Target, a type I restriction modification DNA specificity domain-containing protein from Campylobacter: MNATQSHPLESLLAQHCPNGVEFKRLGEVCEIDGGKLNANKAQESGAYTFFTYDYKNPKFVDSYAWDTEALIVCKKDNGEEPCRYFEGKFNAFQWMRILHSFKNVNIHFLKYYFNATFMRFLQKNIINISLPYIAMDTIKKFQIPLPPLVVQEKIVEILDTFTELQAELQAELAARRKQYTYYRDKLLS

Starting design, a 63-residue minibinder: MKEILKALKKKALEIVVFILENYNKEPFKNKKKSKKKVKSASKELDKALDLDKSLLEAYKKRR

This is the structural model for those sequences.
Amino acid sequence: MNATQSHPLESLLAQHCPNGVEFKRLGEVCEIDGGKLNANKAQESGAYTFFTYDYKNPKFVDSYAWDTEALIVCKKDNGEEPCRYFEGKFNAFQWMRILHSFKNVNIHFLKYYFNATFMRFLQKNIINISLPYIAMDTIKKFQIPLPPLVVQEKIVEILDTFTELQAELQAELAARRKQYTYYRDKLLS
Amino acid sequence: MKEILKALKKKALEIVVFILENYNKEPFKNKKKSKKKVKSASKELDKALDLDKSLLEAYKKRR
């Protein structure tokens, strides 16, 4: 009765959630702030991370507004994930949403769920279609599943397994590229 | 292979979301039908995990 426990998640749900999983509004499980600074405060270097739309070009500031574990959220429509994890001192552009001070919620579980579902939720909210930012009322109403923490932790463990294997493959591919380049250069020289 | 592994993680995440939504406490959900769907989805999650591991192992053997 053991090797096919796909089943570990199914078993935990049956054991801990016999009557189903409660869904709660995001605003009931964490604090949600808006960013504090205009984008023109962004520097190419500085003491603290400054979160903006531009995930690929890091920006910085010399003063911080938060010193916490947080999810930083913005409106994205280009296939990039709307939600980033950070722990530490940071500031954020005024259209960012800062989720922090979580209660009975595993932050990594929430990040997975948020990135999988939030954009679909937002597209159904017609008021937000024309806005350049996520309305505070809208993000507070976003419904998330809150199974017991043990189930949340198992889900994170399962999903992190894929990240771990991906990292191992990336390292192996990088090593093979170095080998190929070395032998190609040796044969051509 | 990088794209295959990225696609597998995305599929696993979609399966987890499906399982959670089918376990929703909504009073109008059919619990028997939901449990059957969750069982089927859990088997698909296991297949995705097994495939991911098999692809990595096959890649390592080809060095």

The site ran along a target helix from Ile155 to Arg176 and took in a hydrophobic patch around Phe109 and Pro145, plus the N-terminal stretch from His7 to Phe23. The binder lay against it with two helices. All structures and binding effects here were computed, not measured in a laboratory. Each trial was compared with the reference, the best design up to that point.

Trial 1 combined S42Y and L45R in the second helix, and predicted affinity fell. Binder Ser42 had grazed target Glu10, and binder Leu45 had rested on target Ile158. The variant could not be placed reliably; crowding by tyrosine or a charge against nonpolar surface might have been responsible.

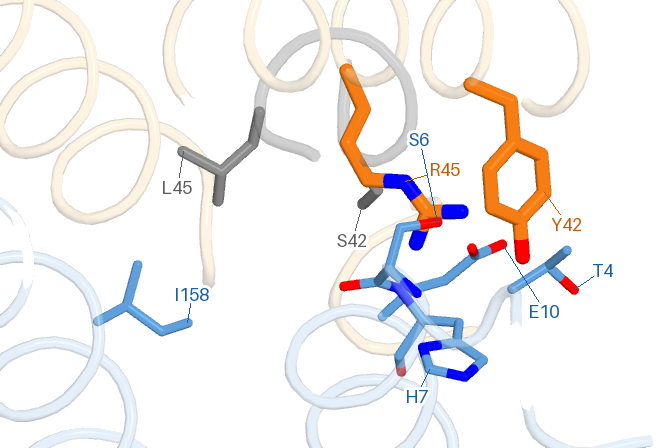
S42Y and L45R laid onto the earlier pose near target Glu10 and Ile158, with old side chains gray, new ones orange and target residues blue. In every panel, a dashed line is a polar contact in that particular model; the discussion ignores those that don't recur across predictions.

In trial 2, V16A, N24Y and K39Q were computed to be unfavorable. Binder Val16, Asn24 and Lys39 had touched target Ile155, Phe23 and Glu10, respectively. Alanine offered less hydrophobic surface and glutamine removed a charge beside an acid, but the pose was too uncertain to assign a cause.

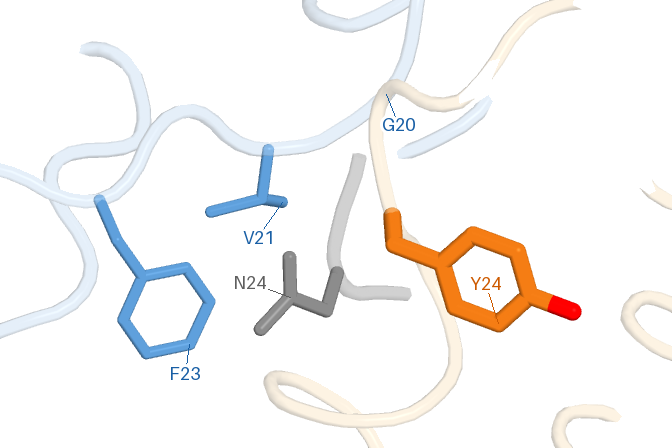
N24Y with target Gly20, Val21 and Phe23.

Trial 3 introduced K9D, K43Q and D46H, with little change in predicted affinity. Binder Lys9 had hydrogen-bonded to target Tyr112 and Thr163, whereas the shorter aspartate met only Gln166. Binder His46 gave up aspartate's bond to target Ser6, and position 43 stayed clear of the target. New contacts from the binder's N-terminus may have offset the losses.

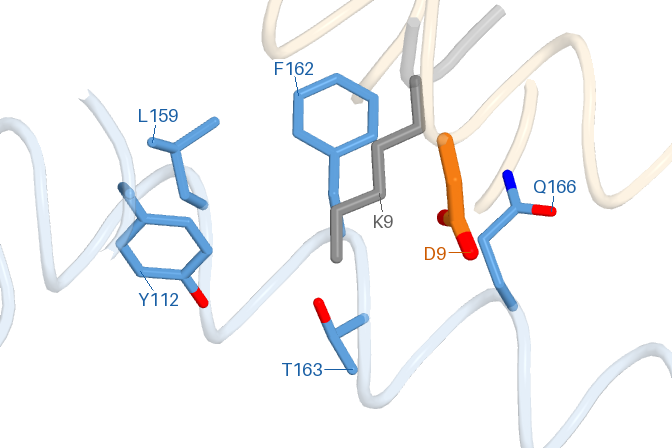
K9D with target Tyr112, Thr163 and Gln166.

With S42L in trial 4, the modelled interface improved. Where binder Ser42 had only brushed target Glu10, leucine settled against both Leu9 and Glu10. The larger nonpolar side chain probably covered surface that serine had left open. This design became the reference.

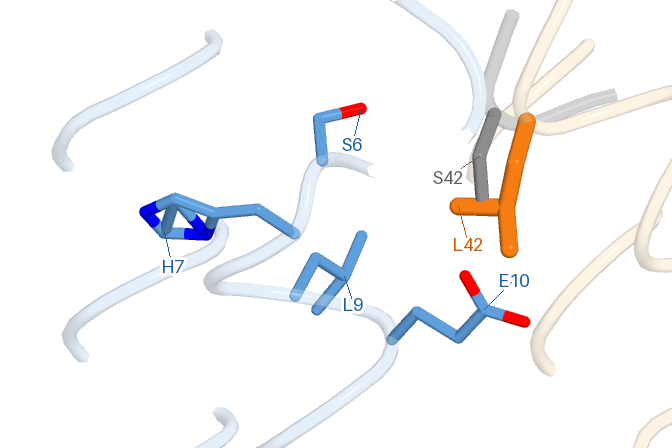
S42L with target Leu9 and Glu10.

Trial 5, K39R in the second helix, was computed to be neutral. Lysine and arginine both formed a salt bridge with target Glu10, so either positive group seemed to serve. The reference kept Lys39.

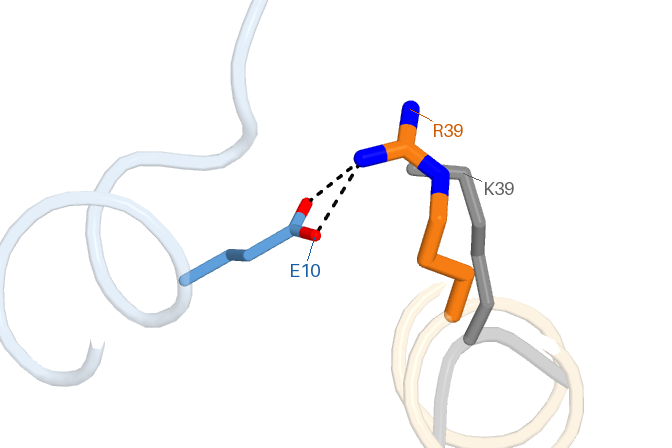
K39R with target Glu10.

D46E, in trial 6, left predicted affinity about level. Binder Asp46 had no lasting contact in the reference, while the longer glutamate reached target His7 and hydrogen-bonded to it. The bond brought no net gain, perhaps because water competes well for such polar groups.

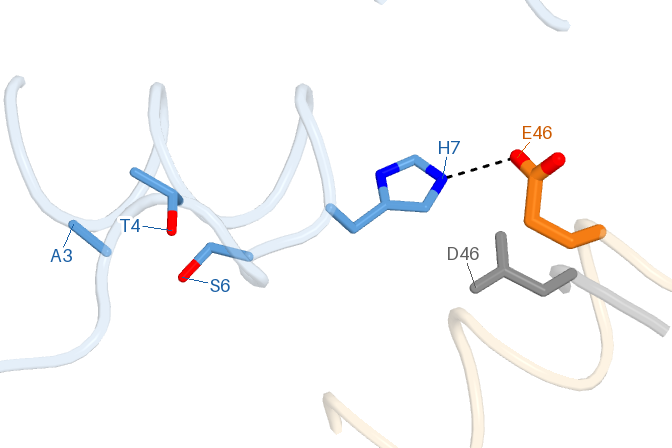
D46E with target Ser6 and His7.

Trial 7 placed L5F, A12L and L20Y in the first helix, and predicted affinity fell sharply. Binder Leu5 had lain against target Leu165 and Gln166, Ala12 against target Phe162, and Leu20 among target Val21, Phe109, Pro145 and Ile155. No dependable pose emerged. Every replacement added bulk, suggesting overcrowding.

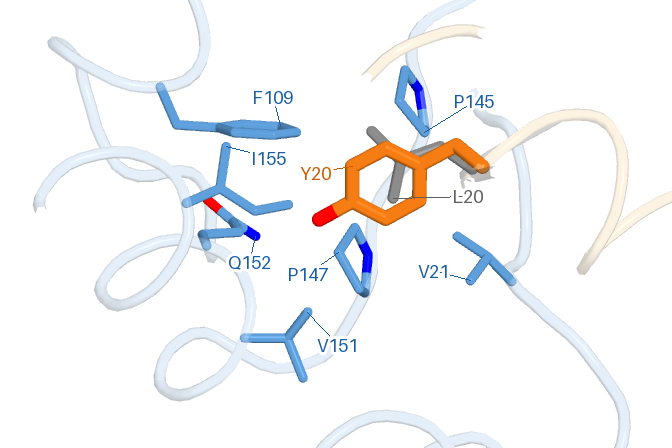
L20Y with target Val21, Phe109, Pro145 and Ile155.

In trial 8, L13G, L20Y and Y59R were computed to be strongly unfavorable. Binder Leu13 had covered target Tyr112, Ala116 and Leu159, and binder Tyr59 had engaged target Leu169 and Glu172. The pose was again unresolved. Both large setbacks shared L20Y, but glycine, which removes a side chain and tends to destabilize helices, was also a suspect here.

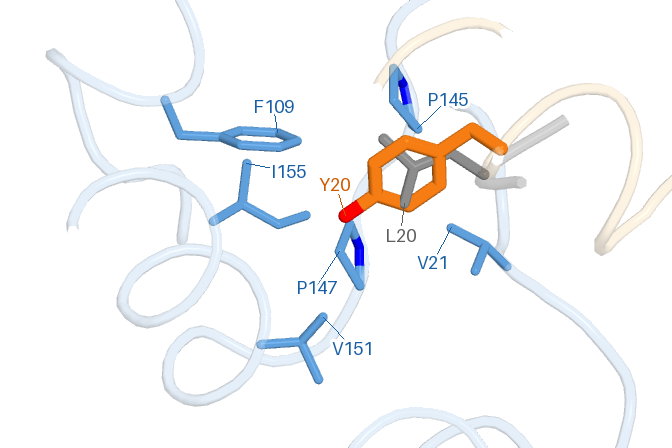
L20Y with target Phe109, Pro145, Pro147 and Ile155.

Trial 9 brought together L20V, L42A and L56F, and the modelled interface deteriorated. Binder Val20 no longer reached target Phe109 or Ile155, and binder Ala42 lost target Leu9. Binder Phe56 kept target Leu165 and added Glu168. Shrinking the leucines at 20 and 42 probably cost more than the ring supplied.

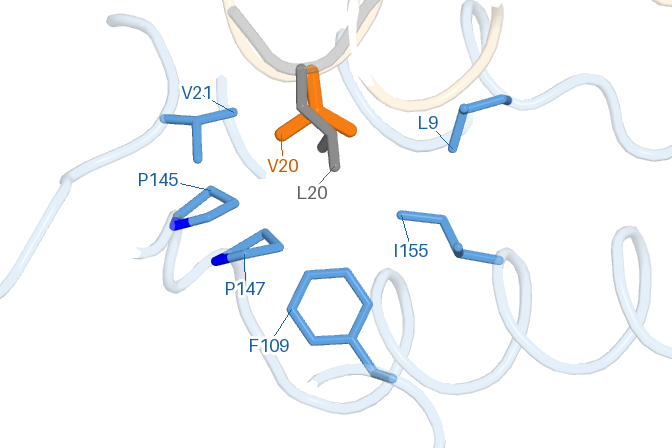
L20V with target Val21, Phe109, Pro145 and Ile155.

Predicted affinity rose with L5M and R62Q in trial 10. Binder Met5 retained leucine's contacts with target Leu165 and Gln166 and extended to Leu169, as its flexible, unbranched chain might allow. Binder Arg62 had made no stable contact, and glutamine just skimmed target Arg176, possibly easing repulsion between positive charges. The effects were not separated, and both replacements entered the reference.

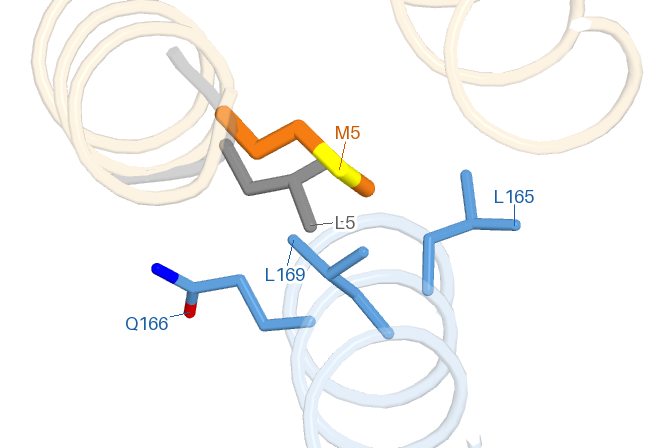
L5M with target Leu165, Gln166 and Leu169.

Trial 11 tested E26M, and predicted affinity held steady. Neither side chain at this binder loop position engaged the target, which probably explained the indifference. The reference was unchanged.

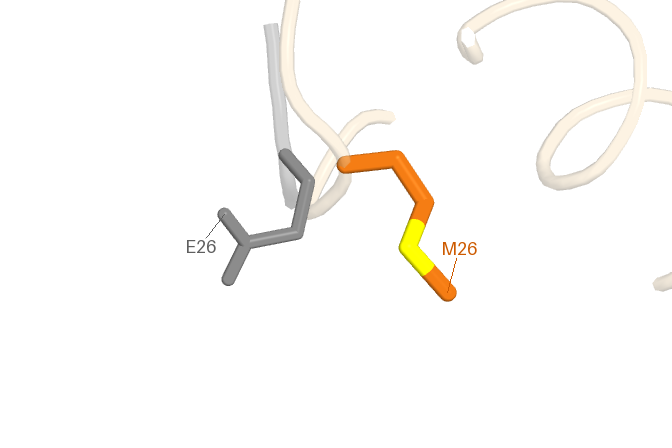
E26M, with no target residue close enough to be drawn.

The trial 12 pair, L45V and K53E, was expected to hurt. Binder Leu45 had spanned target Ile158 and Phe162, but valine reached only Phe162. Binder position 53 still touched target Leu165 after its charge was reversed. Either the lost packing or an extra acid facing a glutamate-bearing target helix could have mattered.

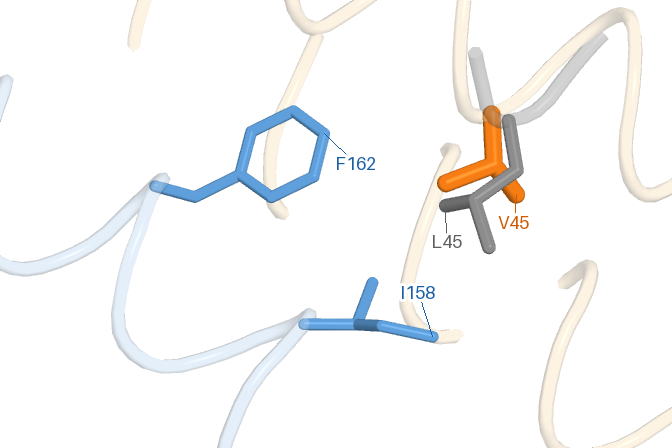
L45V with target Ile158 and Phe162.

In trial 13, A12L and A48G made predicted affinity decrease. Both binder alanines had sat against target Phe162. Leucine preserved its contact and glycine did not, while binder Lys9 lost its hydrogen bond to target Thr163. Leucine may have wedged the helices apart, or glycine may have loosened the second helix.

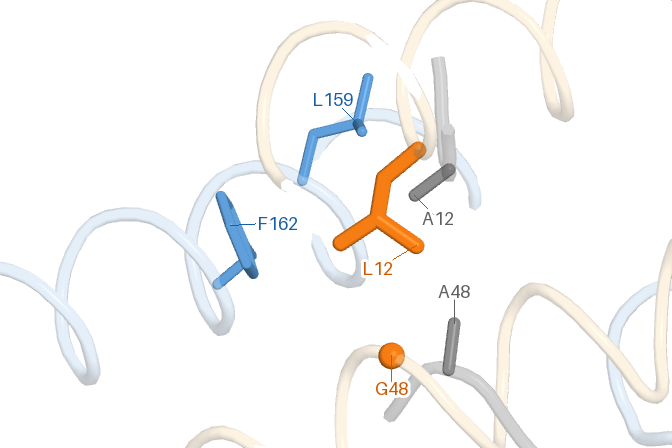
A12L and A48G with target Leu159 and Phe162.

Trial 14 combined N24H, E26M and D52A, and predicted affinity increased. Binder Asn24 had hydrogen-bonded to the backbone of target Pro18; histidine bonded to that of Val21 and leaned on Phe23. Neighboring binder Tyr23 regained its backbone pairing with target Val21. Binder Ala52 met target Phe162, whereas aspartate had touched Leu165, and this removed a charge from nonpolar surroundings. Binder Met26 made no contact and had been neutral alone, so the other two were likelier contributors. All three were carried into the reference.

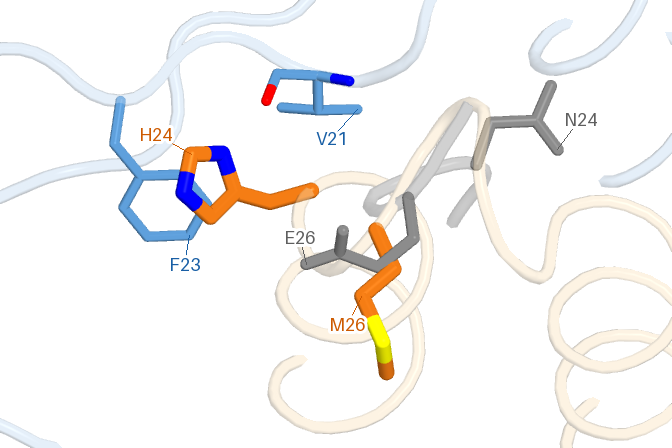
N24H and E26M with target Val21 and Phe23, the old binder laid onto the new pose.

L20Q, in trial 15, was computed to be unfavorable. Glutamine touched the same target residues as binder Leu20: Phe109, Pro145 and Ile155. The likely cost was burying a polar amide in a hydrophobic pocket. Together with the tyrosine and valine variants, this suggested that both size and polarity mattered.

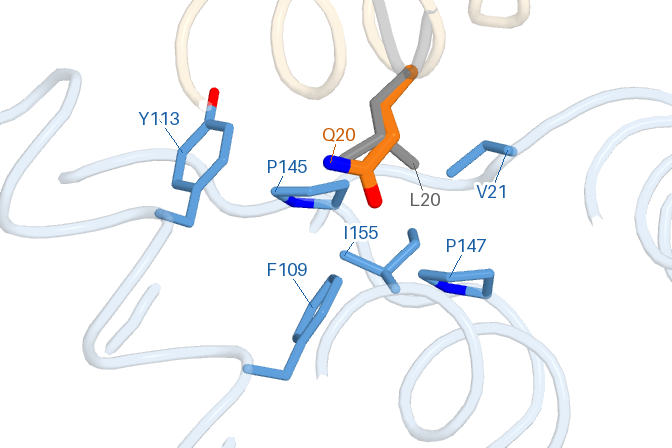
L20Q with target Phe109, Pro145 and Ile155.

Trial 16 made L45I and Y59A, and predicted affinity scarcely moved. Binder Ile45 loosened leucine's hold on target Ile158 and Phe162. Binder Tyr59 had stretched across target Leu169, Glu172, Leu173 and Arg176, hydrogen-bonding to the last, and alanine kept only faint contact. The contacts did not explain why these losses were tolerated.

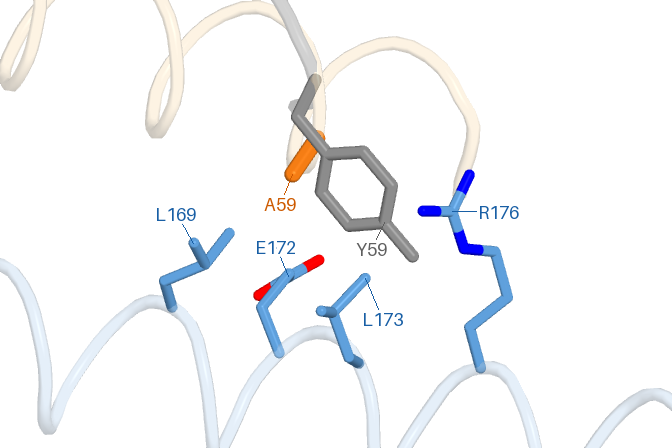
Y59A with target Leu169, Glu172, Leu173 and Arg176.

H24R and L49Q, in trial 17, were computed to make little difference. Binder Arg24 stayed against target Phe23 but lacked histidine's bond to Val21. Binder Gln49 remained on target Phe162 and turned leucine's contact with Thr161 into a hydrogen bond. That partner may have made an amide acceptable here.

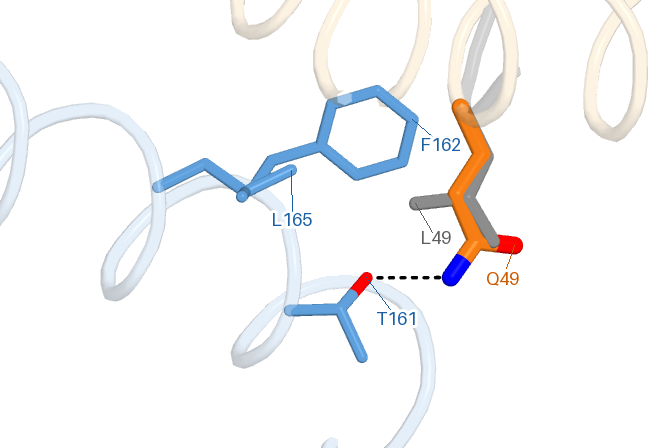
L49Q with target Thr161, Phe162 and Leu165.

In trial 18, V16I left predicted affinity essentially unchanged. Both side chains at binder position 16 contacted target Ile155 and Leu159, so the added carbon apparently fitted without contributing much.

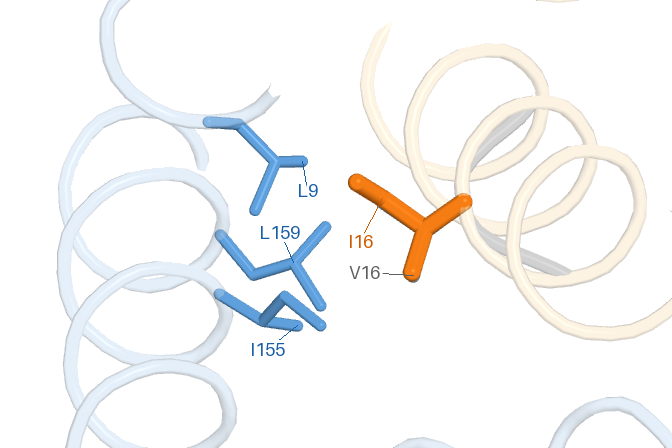
V16I with target Leu9, Ile155 and Leu159.

The best design overall came from trial 14. It carried L5M, N24H, E26M, S42L, D52A and R62Q, and its confidently modelled interface was greatly improved over the start.

Final design: MKEIMKALKKKALEIVVFILENYHKMPFKNKKKSKKKVKSALKELDKALDLAKSLLEAYKKQR

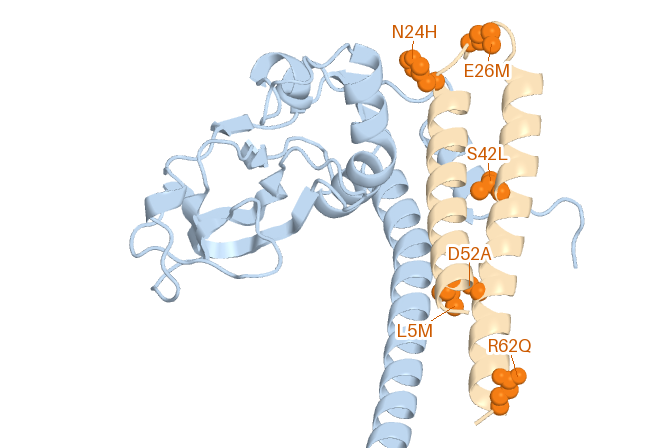
The final complex, with the target pale blue, the binder pale orange and side chains that differ from the start as orange spheres.

The predictions favored a largely hydrophobic face on both binder helices. The clearest preferences were leucine at binder position 20, against target Phe109, Pro145 and Ile155, and leucine at 42, against target Leu9 and Glu10. Binder Leu13 and valine or isoleucine at 16 covered target Leu159. Around target Phe162, the favored design placed alanines at 12, 48 and 52 and leucines at 45 and 49. Binder Met5 and His24 accompanied predicted gains, though neither was tested alone.

Binder position 39 accepted either lysine or arginine opposite target Glu10, position 26 seemed free, and an added hydrogen bond at 46 gave no predicted benefit. The predictions argued against burying a polar group at binder position 20. More tentatively, because the replacements came in groups, they disfavored resizing that residue, extra bulk at 12, tyrosine at 42, arginine or valine at 45, and glycine in the interface helices.